Target sequence: MTLHSRYVVADGIRTHYLEAGDGPVLLLLHGGEYGAAAELTWADCIPHWSGRYRVLAPDLVGFGRSSKIRDFAGGQRRLMIAQVSALLRTLDVDAVHAVGTSLSARMLLDMAARDRAAWPLRTVVAAGIGLAPPVAAGREVLETFDGTLDGLRPSMAVLFHDPAYRDDEDLLRRRHEIAALPGAWETGAAAALRSPARSGTEGRPQVRAPRRDYGAITLPVQLVRGEHDALVPDDTWQELAGRIPEARACTVPGAGHYPQIERPAEFAAAVTGFLDGAT
Starting binder sequence: NLKKIFEEIVEKYPNDPDALLFYLFLILITIKDPKEKKKARKLFIKAQFKIKNKKKKVEKFIKLFREYLDKQ

Co-folded model of the target and the binder:
Amino acid sequence: MTLHSRYVVADGIRTHYLEAGDGPVLLLLHGGEYGAAAELTWADCIPHWSGRYRVLAPDLVGFGRSSKIRDFAGGQRRLMIAQVSALLRTLDVDAVHAVGTSLSARMLLDMAARDRAAWPLRTVVAAGIGLAPPVAAGREVLETFDGTLDGLRPSMAVLFHDPAYRDDEDLLRRRHEIAALPGAWETGAAAALRSPARSGTEGRPQVRAPRRDYGAITLPVQLVRGEHDALVPDDTWQELAGRIPEARACTVPGAGHYPQIERPAEFAAAVTGFLDGAT
Amino acid sequence: NLKKIFEEIVEKYPNDPDALLFYLFLILITIKDPKEKKKARKLFIKAQFKIKNKKKKVEKFIKLFREYLDKQ
Repeated sequence: MTLHSRYVVADGIRTHYLEAGDGPVLLLLHGGEYGAAAELTWADCIPHWSGRYRVLAPDLVGFGRSSKIRDFAGGQRRLMIAQVSALLRTLDVDAVHAVGTSLSARMLLDMAARDRAAWPLRTVVAAGIGLAPPVAAGREVLETFDGTLDGLRPSMAVLFHDPAYRDDEDLLRRRHEIAALPGAWETGAAAALRSPARSGTEGRPQVRAPRRDYGAITLPVQLVRGEHDALVPDDTWQELAGRIPEARACTVPGAGHYPQIERPAEFAAAVTGFLDGAT
Repeated sequence: NLKKIFEEIVEKYPNDPDALLFYLFLILITIKDPKEKKKARKLFIKAQFKIKNKKKKVEKFIKLFREYLDKQ
């Protein structure tokens, strides 16, 4: 199957997405660090799925080759949800198996815990999150980007465990090319901001903990963690698994925060095995 | 212009680090000169980490930002 690079404008958001294969839709959602994009996150996994699934992998608004827009009033998550909703409607997609990592994994679990999900979710695979927020030291490294290649380099040790990826100069350069696109720094830097209009009700903003009861999730869930994920300690990942009835948890040996990049065949096989059991 | 706007923000939000960081960001995105934009990014990063450790760091953030604006 050919991997297509396509664009759609829906609800005023120009969305770049990758598409491959035919069949049930597998929606792939990348993380939120500087340089994040659908291709860099999922390209090595897609060939393992495109023989059985119609893979859709959008660049979320603010990332990759999609529009660089921030919504300070309604919040960036709502904008991302609206963007993907508009994409799915435009493509006439009425059911998805979703795979999300990091930021997207949290978004999917929170959505699945709601009475009415914004997307027509059948299953959720959530990689690279725990119950607690990411380890602060690692998060600070990811948020520290001055626009330069060398300024992005420290993020490689946070995201990757395997030296083949952590020290990969070509991967660093490709991540930097995405991170250096016009508007990318602004949308990434704004992610940590809170508008004064949103901060007035209870005084100063507090730590953003999940506000959803994950015990309310009724659809099938898989939780995936790289064995050496520097942002997600095993204990907070196990605690998250304990909050979701019948979640299937698996660990990818030898991987850090991005097992879909470091161990794509193993990650893809784990997801396929989960989907086979859940459908 | 920017100095006046900043002092109004500090007066309105003297102990609100999120508001201060937000308005710092809005000022910094107006910078067009690549050299000055790089300096502004460094300032933003410093402010971001100082603000996350609250209280005494808010006072240091205000000082740092004021010094930056005085050099414009």

The target is 2-hydroxy-6-oxo-6-(2'-aminophenyl)hexa-2,4-dienoic acid hydrolase from Actinomycetes, possibly just one domain of it. The binder is a 72-residue minibinder. Nothing here was measured: both the structures and the effect of each change are computed, read from a structure prediction model's confidence in the interface.

The site on the target combines a greasy surface with charged edges. Phe72, Trp185, Ala189, Ala190, Ala192, Leu193 and Pro196 supply most of the nonpolar surface. Glu140, Glu143, Asp146 and Glu186 add negative charge, while Arg70 and Arg194 add positive charge.

The starting binder meets this site mainly with helices 2 and 3. On helix 2, Phe22 lies against the target's Phe72, Leu193, Ser195 and Pro196, and Phe25 covers Phe72, Trp185, Glu186, Ala189, Ala190 and Leu193. On helix 3, Lys37 forms a salt bridge with Glu186, Arg41 rests on Asp146 and Trp185, Phe44 meets Trp185 and Leu193, Ile45 meets Thr144 and Asp146, and Phe49 meets Glu140 and Thr144. In each round below, substitutions are made on the best design so far, called the parent.

### Round 1: Phe25Tyr, Gln48Leu, Phe49Leu, Ile51Val

Phe25 sits in the middle of the helix 2 contact. On helix 3, Gln48 only grazes the target's Glu143 and Ala192, Phe49 leans on Glu140 and Thr144, and Ile51 has no steady contact with the target.

The modelled interaction gets much stronger, and all four substitutions carry forward. Tyr25 keeps most of the old packing and adds a hydrogen bond from its side chain to the backbone of Glu186. Leu48 now packs against Ala192, and Leu49 holds the contacts Phe49 had. A likely reason is that tyrosine offers both an aromatic face and a polar group, though the four changes are not separated.

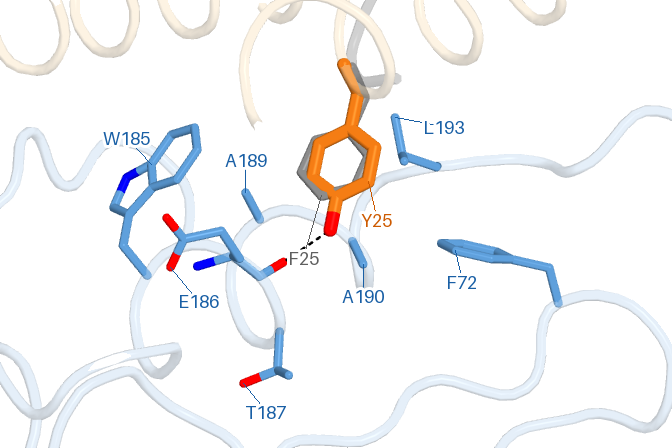
Phe25Tyr in close-up, with the old side chain gray, the new one orange and target residues blue, including Phe72, Glu186, Ala189, Ala190 and Leu193. These views use one predicted model apiece and draw its polar contacts as dashes; the discussion ignores those that don't recur across predictions.

### Round 2: Arg41Trp, Ile45Glu, Leu48Trp

All three positions are on helix 3. In the parent, Arg41 touches the target's Asp146 and Trp185, Ile45 sits against Thr144, Phe145 and Asp146, and Leu48 covers Ala192.

This combination is predicted to weaken binding severely, so the parent stays. The model no longer settles on a dependable placement, which leaves no new contacts to read. Ile45Glu brings a negative charge towards Asp146, a plausible source of repulsion, but any of the three could be responsible.

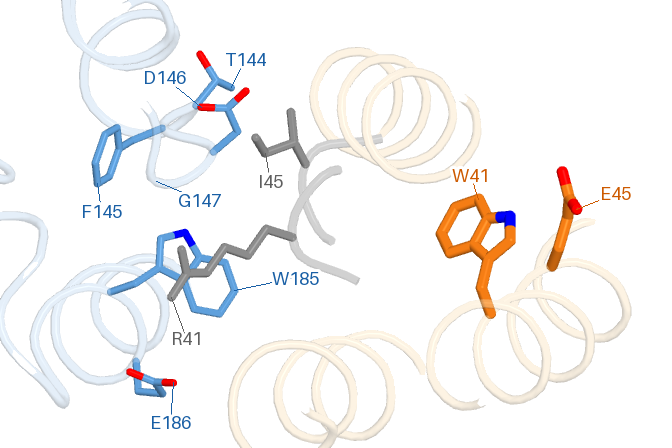
Arg41Trp and Ile45Glu laid onto the parent's pose, near the target's Thr144, Phe145, Asp146, Trp185 and Glu186.

### Round 3: Phe22Leu, Tyr25Phe, Ile45Tyr, Leu48Ile

Here Phe22 gives up its ring, while Tyr25 loses the hydroxyl behind its hydrogen bond to Glu186. Ile45, against Thr144, Phe145 and Asp146, becomes larger and aromatic. Leu48, on Ala192, changes only in shape.

The modelled interaction gets much weaker, and the parent is kept. Again the binder has no trustworthy position on the target. Losing the tyrosine's polar group may contribute, yet the starting design carried Phe25 and still had a readable interface, so that loss alone is an unlikely full explanation.

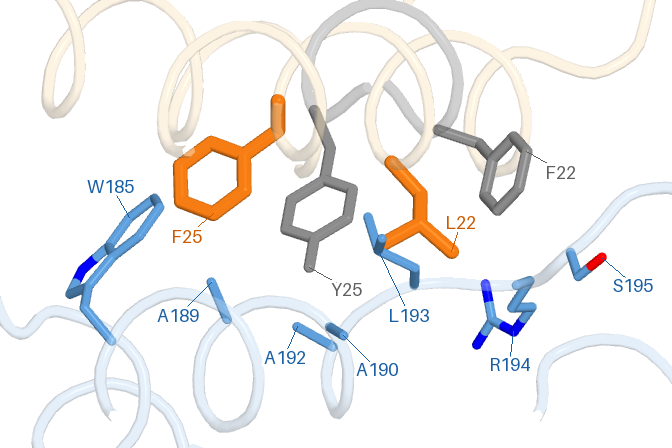
Tyr25Phe and Phe22Leu laid onto the parent's pose, with the target's Trp185, Ala189, Ala190, Leu193 and Ser195 among the residues drawn.

### Round 4: Tyr23Leu, Lys37Asn, Arg41Trp, Phe44Asp

Tyr23 on helix 2 packs on the target's Pro196. Across on helix 3, Lys37 has its salt bridge with Glu186, Arg41 lies on Asp146 and Trp185, and Phe44 fills the space by Trp185, Ala189 and Leu193.

Predicted binding drops steeply, and none of the four is adopted. No reliable contacts remain to compare. Phe44Asp would set a charged side chain against a nonpolar patch, which probably hurts, although the other three changes cloud the picture.

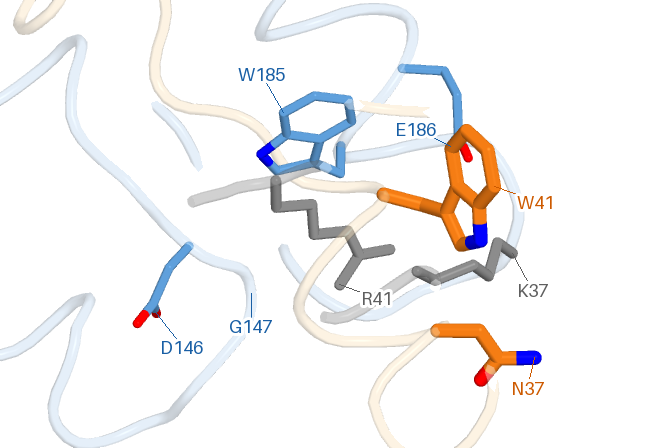
Arg41Trp and Lys37Asn laid onto the parent's pose, near the target's Asp146, Gly147, Trp185 and Glu186.

### Round 5: Ile29Val, Lys37Arg, Arg41Trp

Two of these are mild. Ile29, on helix 2 against the target's Glu186, becomes slightly smaller, and Lys37 keeps its positive charge. Arg41, beside Asp146 and Trp185, swaps its charge for a large aromatic ring.

The result is again a much weaker modelled interaction, and the parent stands. With such gentle companions, Arg41Trp is the leading suspect, though not a proven one. The likely cost is the loss of a positive charge in an acidic neighborhood.

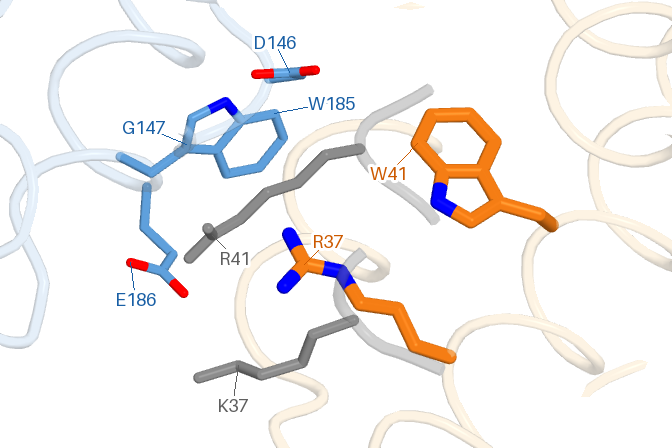
Arg41Trp and Lys37Arg laid onto the parent's pose, near the target's Asp146, Gly147, Trp185 and Glu186.

### Round 6: Phe22Val, Leu49Ile

Phe22 spans the target's Phe72, Leu193, Ser195 and Pro196, and valine is much smaller. Leu49, on Glu140 and Thr144, becomes isoleucine, a side chain of equal size but different branching.

This pair is predicted to weaken binding by a wide margin, so it is dropped. The model finds no convincing arrangement. The smaller side chain at 22 probably leaves nonpolar surface uncovered, but the change at 49 cannot be ruled out.

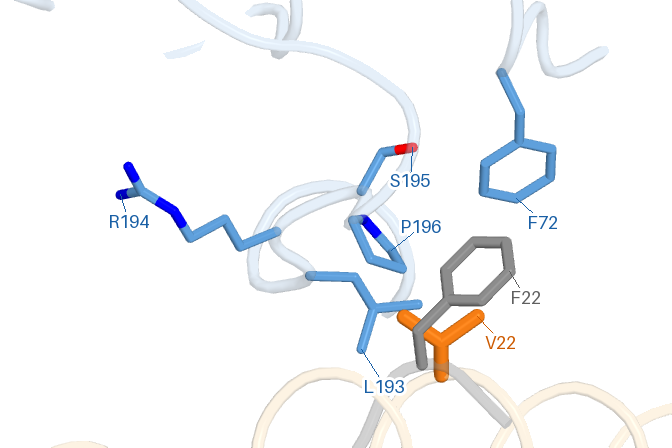
Phe22Val in close-up, with the target's Phe72, Leu193, Arg194, Ser195 and Pro196.

### Round 7: Phe22Asp, Ile45Leu

Phe22 is changed again, this time to a small, negatively charged residue in the same greasy pocket of contacts. Ile45 becomes leucine, a conservative swap beside the target's Thr144, Phe145 and Asp146.

The modelled interaction becomes far weaker, and the parent is unchanged. Its interface cannot be read with any confidence. Aspartate brings charge where the target offers mainly nonpolar surface, which makes it the likelier problem of the two.

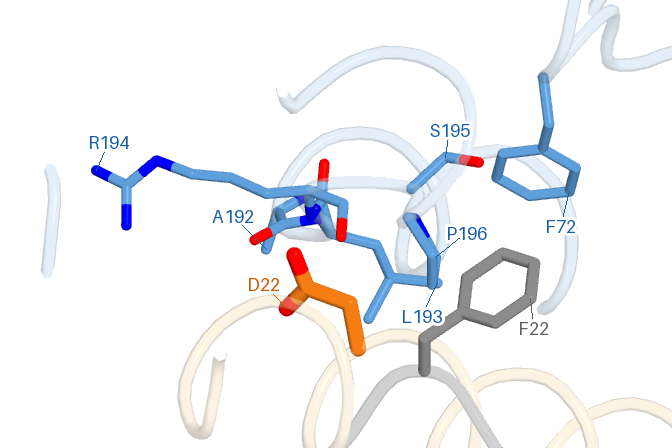
Phe22Asp laid onto the parent's pose, near the target's Phe72, Leu193, Ser195 and Pro196.

### Round 8: Tyr25Gln, Arg41Asn, Phe44Trp, Leu49Val

Four contact positions change together. Tyr25 loses its ring, Arg41 its charge, and Leu49 some of its bulk, while Phe44, against the target's Trp185, Ala189 and Leu193, gains a larger ring.

Binding is predicted to weaken drastically, and the parent holds. No dependable pose emerges. Glutamine can still form hydrogen bonds but lacks an aromatic face for Phe72 and its neighbors, one reasonable contributor among four.

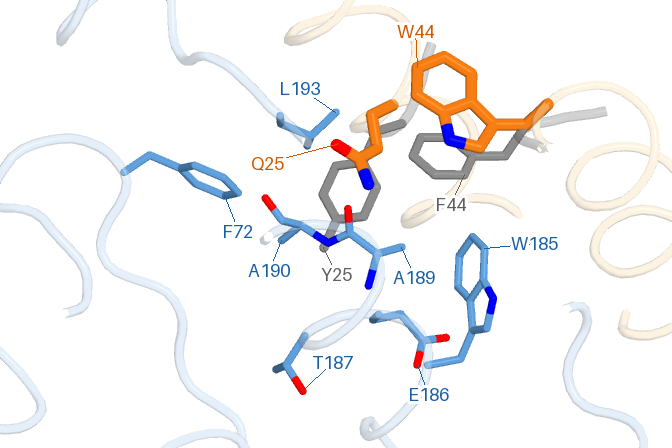
Tyr25Gln and Phe44Trp laid onto the parent's pose, near the target's Phe72, Trp185, Glu186, Ala189, Ala190 and Leu193.

### Round 9: Tyr13Phe, Lys38Met, Leu48Trp

Tyr13, in a loop, has no steady contact in the parent, and Lys38 only brushes the target's Thr148. Leu48 is the one with a firm contact, on Ala192.

The modelled interaction weakens greatly, and these substitutions are set aside. Leu48Trp is the most suspect because it changes the one established contact. Its bulk may fit poorly beside Glu143 and Ala192, but the round does not isolate it.

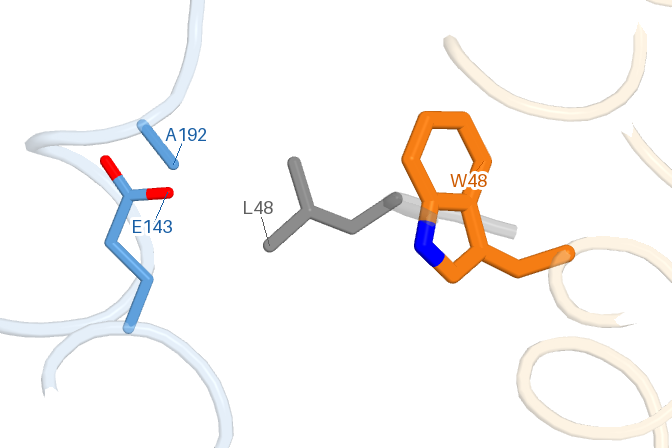
Leu48Trp laid onto the parent's pose, near the target's Glu143 and Ala192.

### Round 10: Lys52Arg, Lys60Asp

Lys52, on helix 3, sits close to the target's Arg139, a like charge. Lys60, on helix 4, touches nothing on the target, and its charge is reversed.

This pair is predicted to strengthen binding, and both join the parent. Arg52 remains near Arg139 but now forms a salt bridge with Glu143, and Arg41 gains one with Glu186. The pairing of opposite charges at Glu143 is the likeliest benefit; Asp60 still makes no contact that would explain a gain.

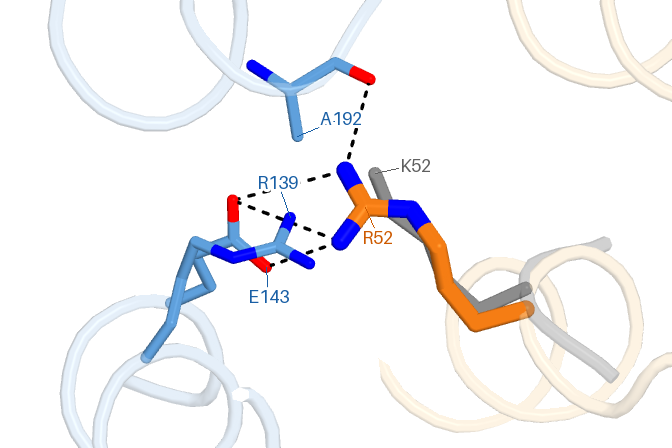
Lys52Arg in close-up, with the target's Arg139, Glu143 and Ala192.

### Round 11: Pro17Lys, Lys38Gln, Lys50Met

None of these three residues has a steady contact with the target in the parent. Pro17 is on helix 2, while Lys38 and Lys50 are on helix 3.

The modelled interaction gets stronger again, and all three carry forward. Gln38 now hydrogen bonds through its side chain to the backbone of Asp146, the only new contact among them. That probably helps, but Lys17 and Met50 could matter in ways the contacts do not show.

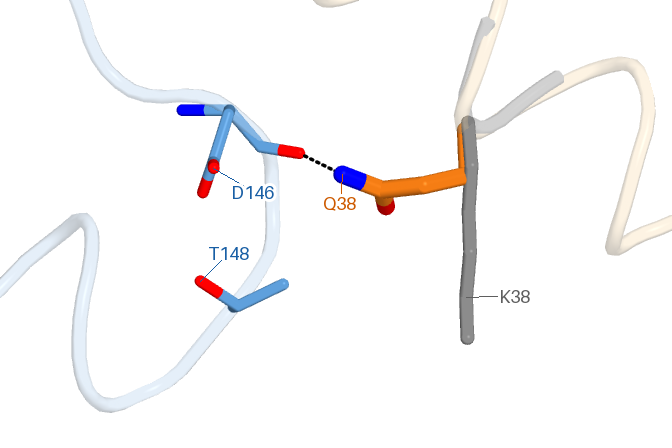
Lys38Gln in close-up, with the target's Asp146 and Thr148.

### Round 12: Ile5Leu, Leu48Met, Phe61Leu

Ile5 on helix 1 and Phe61 on helix 4 are away from the target. Leu48 packs on Ala192, and methionine is a similarly greasy, more flexible replacement.

Predicted binding stays about the same, so the parent is retained. Met48 keeps Ala192 and adds contact with Glu143, without a visible payoff. Similar size and polarity may explain why the swap is tolerated.

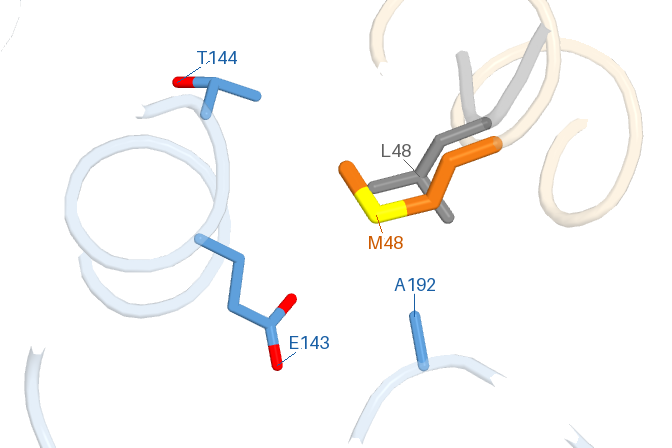
Leu48Met in close-up, with the target's Glu143, Thr144 and Ala192.

### Round 13: Leu2Lys, Leu24Phe

Leu2 on helix 1 and Leu24 on helix 2 both lack steady target contacts. One becomes charged, the other aromatic.

There is essentially no change in the modelled interaction, and the parent remains. Neither new side chain reaches the target, which is consistent with the flat result.

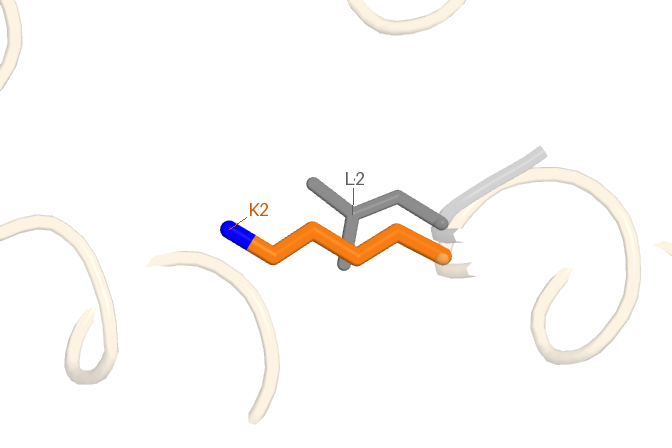
Leu2Lys in close-up, with no target residue near enough to be drawn.

### Round 14: Phe22Arg, Tyr25Lys, Gln38Trp, Arg52Lys

The two helix 2 aromatics both become positively charged. Tyr25 now also hydrogen bonds to the target's Arg70, besides its bond to the Glu186 backbone. On helix 3, Gln38 would lose its bond to the Asp146 backbone, and Arg52 its salt bridge with Glu143.

Binding is predicted to weaken very strongly, and the parent is untouched. The usual contacts can no longer be assigned. Replacing two aromatic side chains with charged ones on a largely nonpolar surface is a likely cause, though four changes came together.

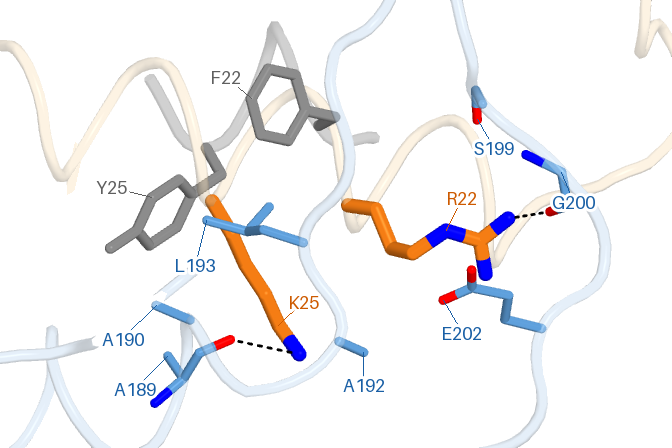
Tyr25Lys and Phe22Arg in close-up, with the target's Ala189, Ala190, Ala192, Leu193 and Glu202 among the residues drawn.

### Round 15: Leu26Ile, Arg41Glu, Leu48Met

Leu26 on helix 2 only skims the target's Phe72. Arg41, on Asp146 and Trp185, has its charge reversed. Leu48Met returns from Round 12.

The modelled interaction gets much weaker, and the parent survives. Leu48Met made little difference earlier, so suspicion shifts to the other two. Glutamate at 41 would face Asp146 with a like charge, a likely penalty.

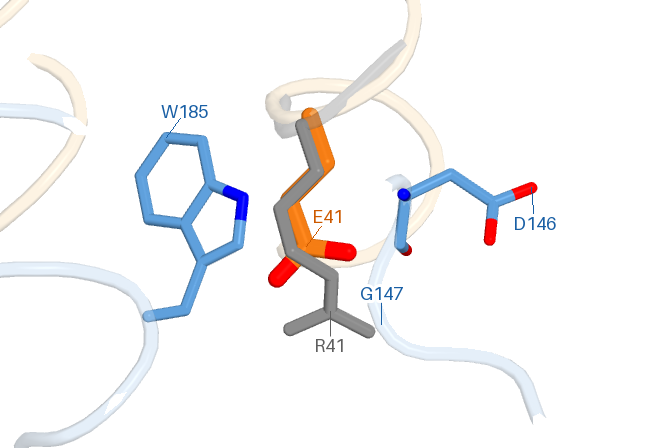
Arg41Glu laid onto the parent's pose, near the target's Asp146, Gly147 and Trp185.

### What this target wants from a binder

The best design overall is the one from Round 11, with a much stronger predicted interaction than the starting binder.

Final binder sequence: NLKKIFEEIVEKYPNDKDALLFYLYLILITIKDPKEKQKARKLFIKALLMVRNKKKKVEDFIKLFREYLDKQ

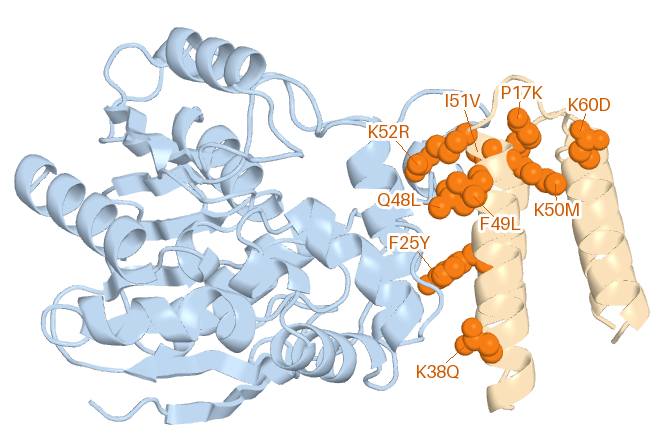
The whole final complex, target pale blue and binder pale orange, with side chains that differ from the start shown as orange spheres.

The predictions favor an aromatic core on helix 2. Position 22 wants phenylalanine: leucine, valine, aspartate and arginine all appear in failed combinations. Position 25 favors tyrosine, which pairs ring packing with hydrogen bonds; phenylalanine worked in the starting design, but glutamine and lysine appear only in losing rounds.

On helix 3, keep arginine at 41, near Asp146 and Glu186. Tryptophan, asparagine and glutamate there all coincide with sharp losses, though never alone. Phenylalanine at 44 and isoleucine at 45 are the safest choices seen. Position 48 accepts leucine or methionine, while tryptophan looks risky. Leucine suits 49. Towards the edges, glutamine at 38 and arginine at 52 offer polar contacts to the Asp146 backbone and Glu143.

Above all, avoid putting charge into the greasy center or negative charge beside Asp146. Since most substitutions were tested in groups, these are leanings, not proofs.